# Substitutions in an antibody against a polyketide cyclase/dehydrase

Target, polyketide cyclase/dehydrase: MATVTLSESRAVPIPVEEAFDRVLAHPLPSVFRRRRLAIPPIRDVRHQDGEWGSVGQTRTIVLADGGTMRETLTSNDRPHAFGYTISEVRGPMKPLVASADGRWTFEPAGTGTRITWTWVLTPTAAGRVAMPAFGAMWRGYARQALEEVEAILLGD

Starting antibody Fv, numbered sequentially along its heavy and light chains: VH: QVHLVQSGAEVKEPGSSVTVSCKASGGTSSNPLISWVRQAPGQGLEWMGGIILTSGTATSAQRFQGRVTFTADESTTTVYMDLSSLRSDDTAVYYCARVAVILIGGVIVGFGGAMYSWGQGTLVTVSS VL: EIVMTQSPATLSLSSGERATLSCRASRSIDKYLAWYQQKPGQAPRLLIYDTSNLRTGFSARFAGSGSGTEFTLTISSLQSEDSAIYYCQQLDPKYPTTFGQGTKVEIK

Every structure and outcome here comes from a computer model's assessment of the interface, and none is measured in the laboratory.

## The heavy loops and light CDR-L2

Round 1: What does heavy S30G + heavy A114R do? Ser30, in CDR-H1, hydrogen-bonds to and rests against target Glu18, while Ala114, in CDR-H3, grazes target Pro13.

Result: The pair is predicted to be strongly damaging, and the model cannot place the antibody reliably. Glycine's lack of a hydroxyl or arginine's bulk could be responsible. The starting design remains the reference, the best design so far, on which the next round builds.

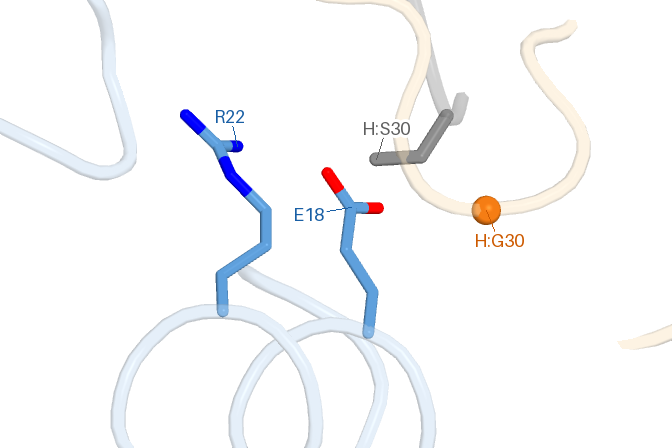
Heavy S30G is overlaid on the earlier pose near target Glu18 and Arg22, with the old side chain gray, the new residue orange and the target's residues blue. Only one of the repeated predictions is pictured each time, with dashes for its possible hydrogen bonds; the description keeps to bonds found in a majority of the models.

Round 2: How does heavy N31R + light T56N fare? Asn31, in CDR-H1, only brushes target Glu18. Thr56, in CDR-L2, lies against target Glu150 and Ala151 and hydrogen-bonds to Glu150 through its backbone.

Result: By the model, binding is far less likely, and no dependable complex emerges. Asparagine may fit the target helix less snugly than branched threonine, but the new arginine could also be the cause.

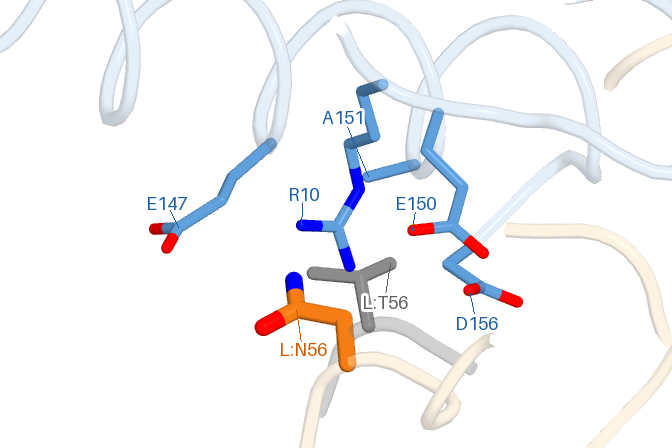
Light T56N is shown with target Glu147, Glu150 and Ala151.

Round 3: What follows from heavy Y116Q + light R55K? Tyr116, in CDR-H3, sits against target Pro13, Ile14 and Leu154. Arg55, in CDR-L2, touches target Leu154 and forms a salt bridge with target Asp156.

Result: These substitutions are predicted to be severely damaging, leaving the binding position uncertain. Lysine keeps the positive charge with less reach, and glutamine offers no ring to cover the nonpolar patch, so both may contribute.

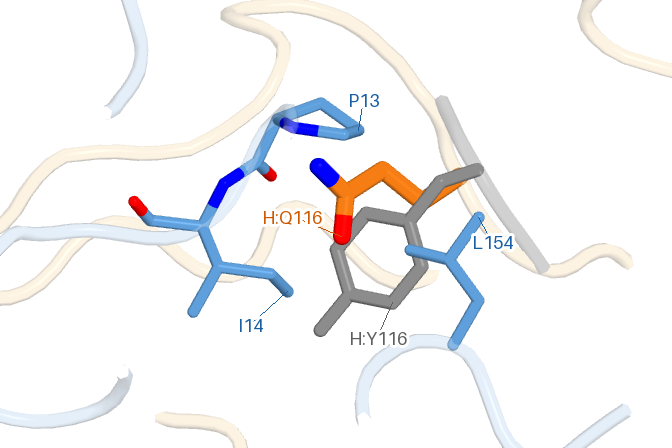
Heavy Y116Q is overlaid on the earlier pose beside target Pro13, Ile14 and Leu154.

## Around target Ala11 to Pro15

Round 4: What about heavy N31Y + light Y49M? Asn31 has only its glancing contact with target Glu18. Tyr49, a framework residue, lies along target Ala11, Val12 and Pro13 and hydrogen-bonds to the backbone of Ala11 and Val12.

Result: The model finds this variant much less likely to bind and gives it no trustworthy placement. Methionine cannot donate a hydrogen bond as tyrosine does, which is a plausible cause, although the heavy substitution may share the blame.

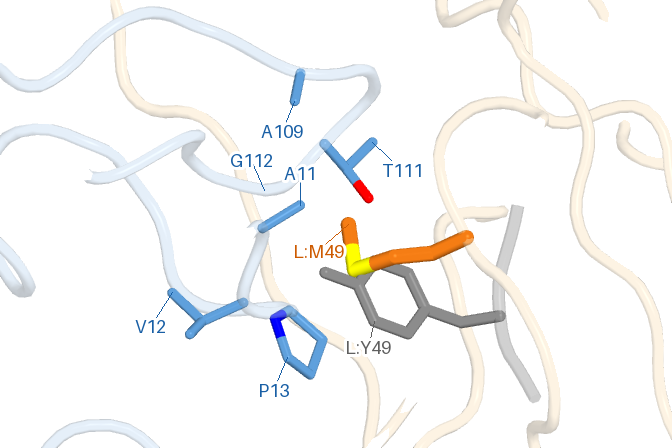
Light Y49M appears beside target Ala11, Val12 and Pro13.

Round 5: What happens with heavy V101P alone? Val101, in CDR-H3, just reaches target Pro15.

Result: Proline is predicted to be tolerated, faring about the same as the reference, and is not carried forward. Pro101 settles against target Pro15 and heavy Ser29 gains a hydrogen bond to target Glu18, while heavy Ile102 loses contact with target Thr111. The gains and the loss may cancel.

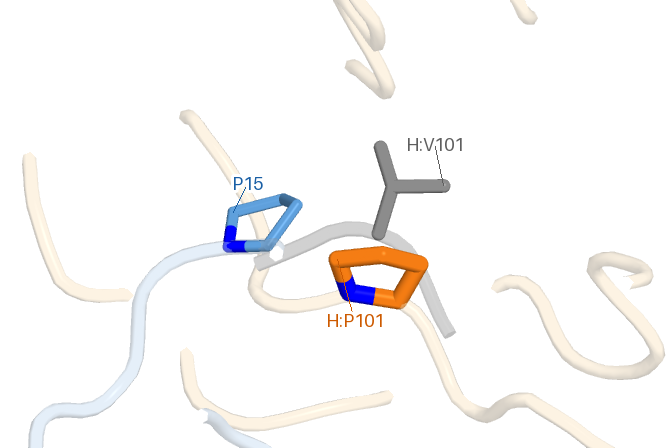
Heavy V101P is shown next to target Pro15.

Round 6: How does light Y49L compare? It replaces the tyrosine that covers target Ala11 to Pro13 and bonds to the backbone there.

Result: This single substitution is predicted to be highly damaging, and the model no longer settles on a complex. Leucine is hydrophobic but has neither a flat ring nor a polar group, suggesting that nonpolar bulk alone is insufficient beside this exposed backbone.

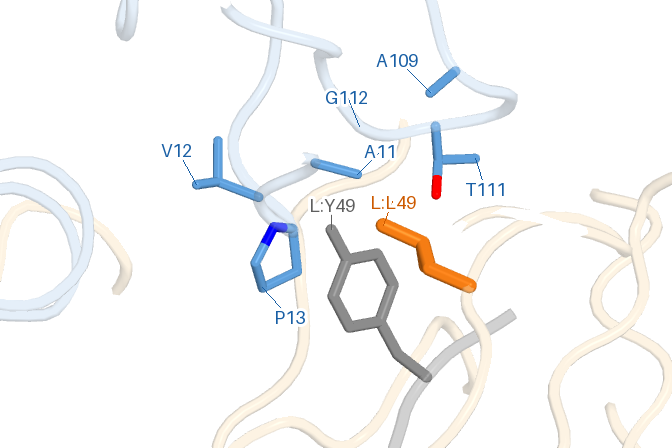
Light Y49L is drawn with target Ala11, Val12 and Pro13.

## The light chain's face and the heavy loops beside it

Round 7: What is the effect of light D50S + light T56A? Asp50, in CDR-L2, touches target Gly110 and Thr111, hydrogen-bonding to the latter's backbone and side chain. Thr56 meets the target helix at Glu150 and Ala151.

Result: Binding is less likely, by the model, and the new contacts cannot be read reliably. Both side chains shrink, so reduced contact at either site could explain it.

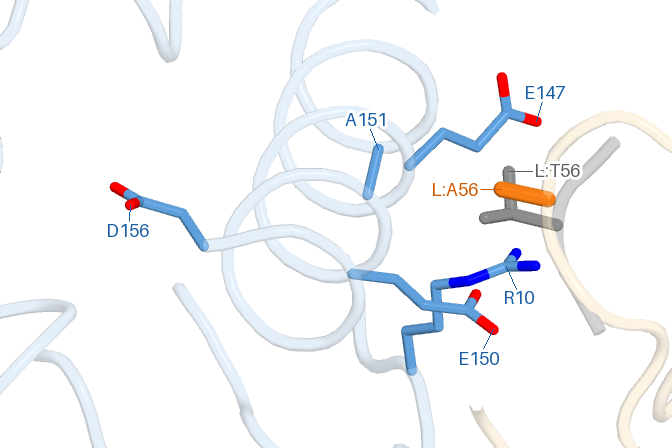
Light T56A appears with target Glu147, Glu150 and Ala151.

Round 8: Where does heavy S30I + light L91R lead? Ser30 hydrogen-bonds to target Glu18, and Leu91, in CDR-L3, leans on target Thr111.

Result: The combination is predicted to be very damaging, with no convincing bound arrangement. Isoleucine removes a hydroxyl, while arginine puts a long, charged side chain where a nonpolar one sits in the reference. Either might disrupt the fit.

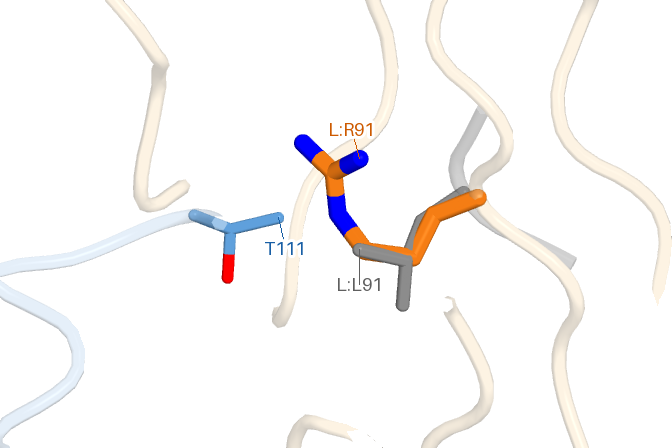
Light L91R is shown beside target Thr111.

Round 9: What does light Y49H + light D92N do? Tyr49 lies along target Ala11 to Pro13, bonding to the backbone of Ala11 and Val12. Asp92, in CDR-L3, makes no consistent contact with the target.

Result: The pair is predicted to be advantageous, and this variant becomes the reference. His49 still covers the same stretch and bonds to the backbone of target Ala11, though no longer to Val12. Light Asp50 loses a hydrogen bond to target Thr111, and Asn92 has no steady partner. Histidine seems to preserve the flat, polar ring in a smaller form, but this round cannot apportion credit between the substitutions.

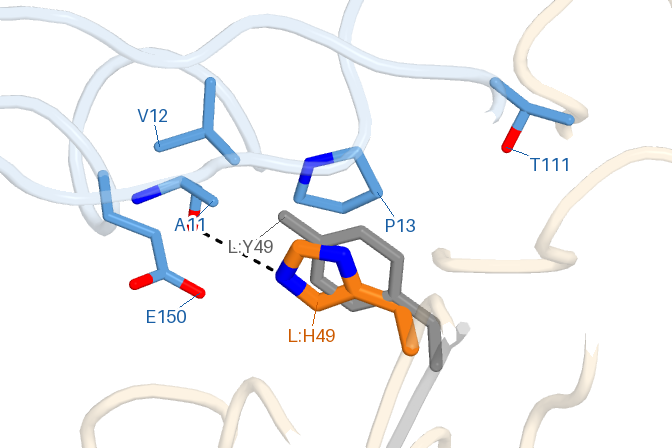
Light Y49H is drawn with target Ala11, Val12, Pro13 and Thr111.

Round 10: How does heavy T28M + heavy A100I fare? Thr28, in CDR-H1, skims target Arg22, and Ala100, in CDR-H3, rests against target Pro15.

Result: The model makes this variant far less likely to bind than the new reference and cannot position it with confidence. Isoleucine may crowd target Pro15, although an effect of the methionine cannot be excluded.

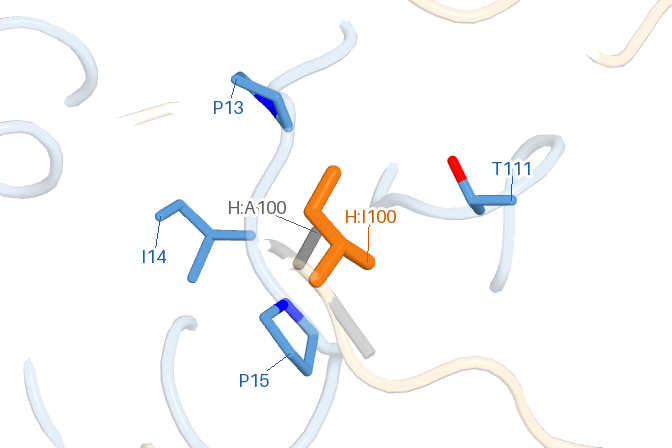
Heavy A100I appears near target Pro13, Ile14 and Pro15.

## Light position 49 and heavy CDR-H3

Round 11: What comes of light H49S? His49 covers target Ala11 to Pro13 and hydrogen-bonds to the Ala11 backbone.

Result: Serine is predicted to be strongly damaging, and no well-defined complex remains. It can form hydrogen bonds but is probably too short to cover this stretch. Together with the leucine variant, this suggests that the position needs a ring and a polar group together.

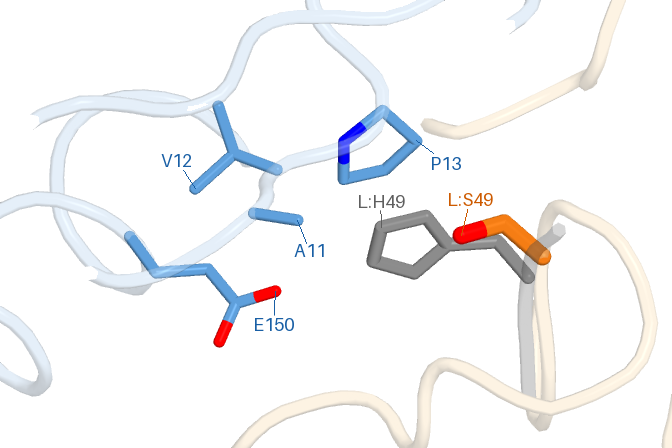
Light H49S is shown with target Ala11, Val12 and Pro13.

Round 12: What does heavy V101P do in the current reference? Val101 again makes only marginal contact with target Pro15.

Result: This time the antibody is more likely to bind, by the model, and Pro101 joins light His49 and Asn92 in the reference. Its contact with target Pro15 stays marginal, so contacts do not explain the gain. Proline may restrain CDR-H3 in a useful shape, and its neutral showing in round 5 suggests that the benefit depends on the light chain.

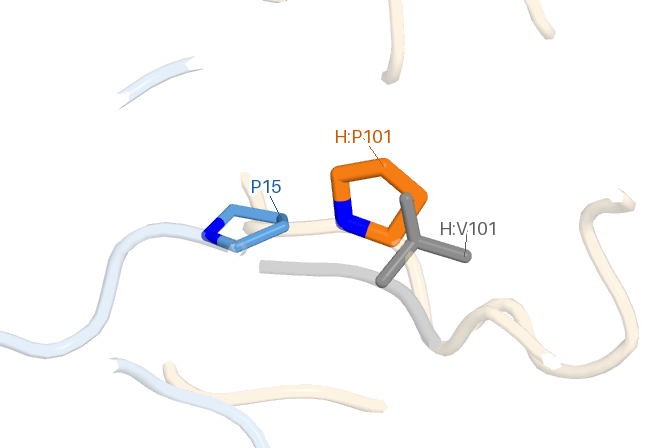
Heavy V101P is drawn beside target Pro15.

Round 13: What happens with light H49Y? It restores the starting residue in place of the histidine that lies along target Ala11 to Pro13 and bonds to Ala11.

Result: The reversal is predicted to be severely damaging. Yet Tyr49 bonds to the backbone of both target Ala11 and Val12, and light Asp50 regains hydrogen bonds to target Thr111. Meanwhile, heavy Ala100 shifts from target Pro15 to Pro13, and light Asn53 loses contact with target Ala11. The larger ring may seat the antibody less favorably despite the added hydrogen bonds. Since nothing else is substituted, this round isolates a predicted preference for histidine in this background.

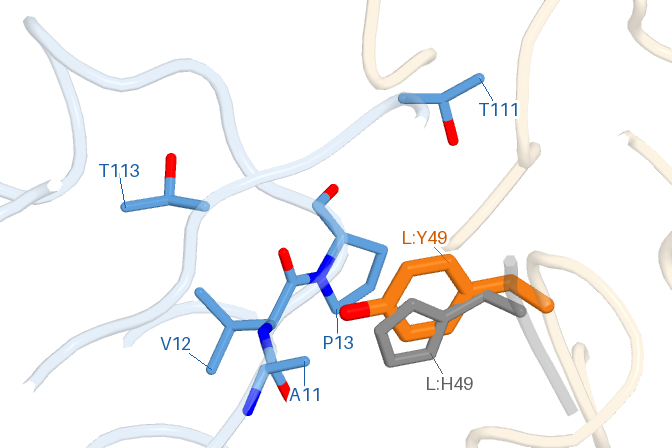
Light H49Y appears with target Ala11, Val12, Pro13 and Thr111.

## The target's chain end and nearby loops

Round 14: How does light R55K behave alone? Arg55 lies against target Leu154 and pairs its charge with target Asp156.

Result: By the model, the variant is less likely to bind, so arginine stays. Lys55 keeps the Leu154 contact but loses the salt bridge, and heavy Ala100 comes away from target Pro15. Arginine's reach and broad charged tip probably matter beyond charge alone. The steeper fall in round 3 hints that heavy Y116Q adds harm there, though the references differ.

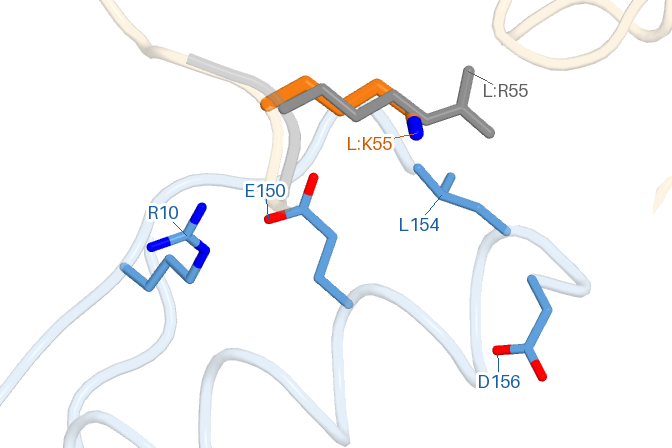
Light R55K is shown with target Leu154 and Asp156.

Round 15: What is the effect of heavy A100W + light Y32N? Ala100 sits against target Pro15, and Tyr32, in CDR-L1, covers target Gly110 and Thr111.

Result: The pair is predicted to be highly damaging and leaves the antibody without a reliable placement. Tryptophan may be too large for alanine's space, and asparagine may leave the target loop uncovered, but the two effects cannot be separated.

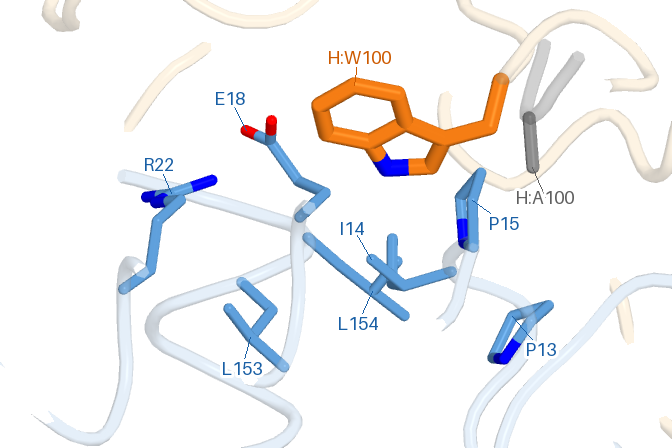
Heavy A100W is drawn among target Pro13, Ile14, Pro15 and Leu154.

## The whole interface

The best design is the reference from round 12, carrying heavy V101P + light Y49H + light D92N. By the model, it is far more likely to bind than the starting antibody, and its interface is predicted with confidence.

Final sequence: VH: QVHLVQSGAEVKEPGSSVTVSCKASGGTSSNPLISWVRQAPGQGLEWMGGIILTSGTATSAQRFQGRVTFTADESTTTVYMDLSSLRSDDTAVYYCARVAPILIGGVIVGFGGAMYSWGQGTLVTVSS VL: EIVMTQSPATLSLSSGERATLSCRASRSIDKYLAWYQQKPGQAPRLLIHDTSNLRTGFSARFAGSGSGTEFTLTISSLQSEDSAIYYCQQLNPKYPTTFGQGTKVEIK

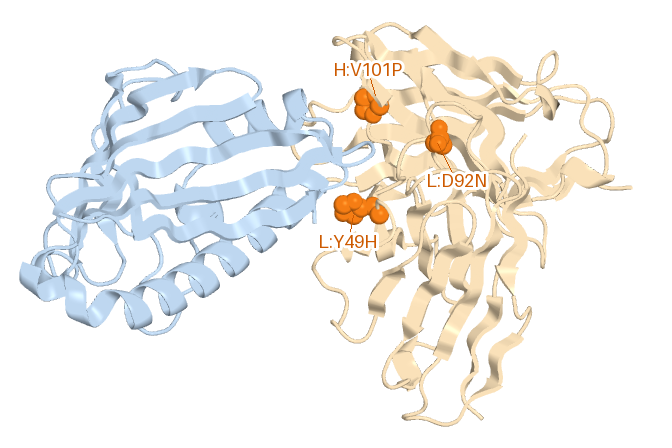
The whole final complex shows the target in pale blue and the antibody in pale orange, with side chains that differ from the start as orange spheres.

What does this target want from a binder? The predictions favor a compact, hydrogen-bonding ring at light position 49, against target Ala11 to Pro13, with histidine the best of those tried. They favor arginine at light 55, reaching target Asp156, and proline at heavy 101 once light His49 and Asn92 are present. The contribution of Asn92 itself is unresolved.

Evidence elsewhere comes from paired substitutions and is less certain. It supports keeping aromatic heavy Tyr116 against target Ile14 and Leu154, small heavy Ala100 against target Pro15, and the hydroxyl of heavy Ser30 at target Glu18. It also supports aromatic light Tyr32 and nonpolar light Leu91 around target Thr111, and light Thr56 at target Glu150.

The predictions argue against leucine or serine at light 49, lysine at light 55 and, more tentatively, bulk at heavy 100. They also caution against choosing a side chain merely because it adds hydrogen bonds, since the way the whole antibody sits on this target appears to matter more.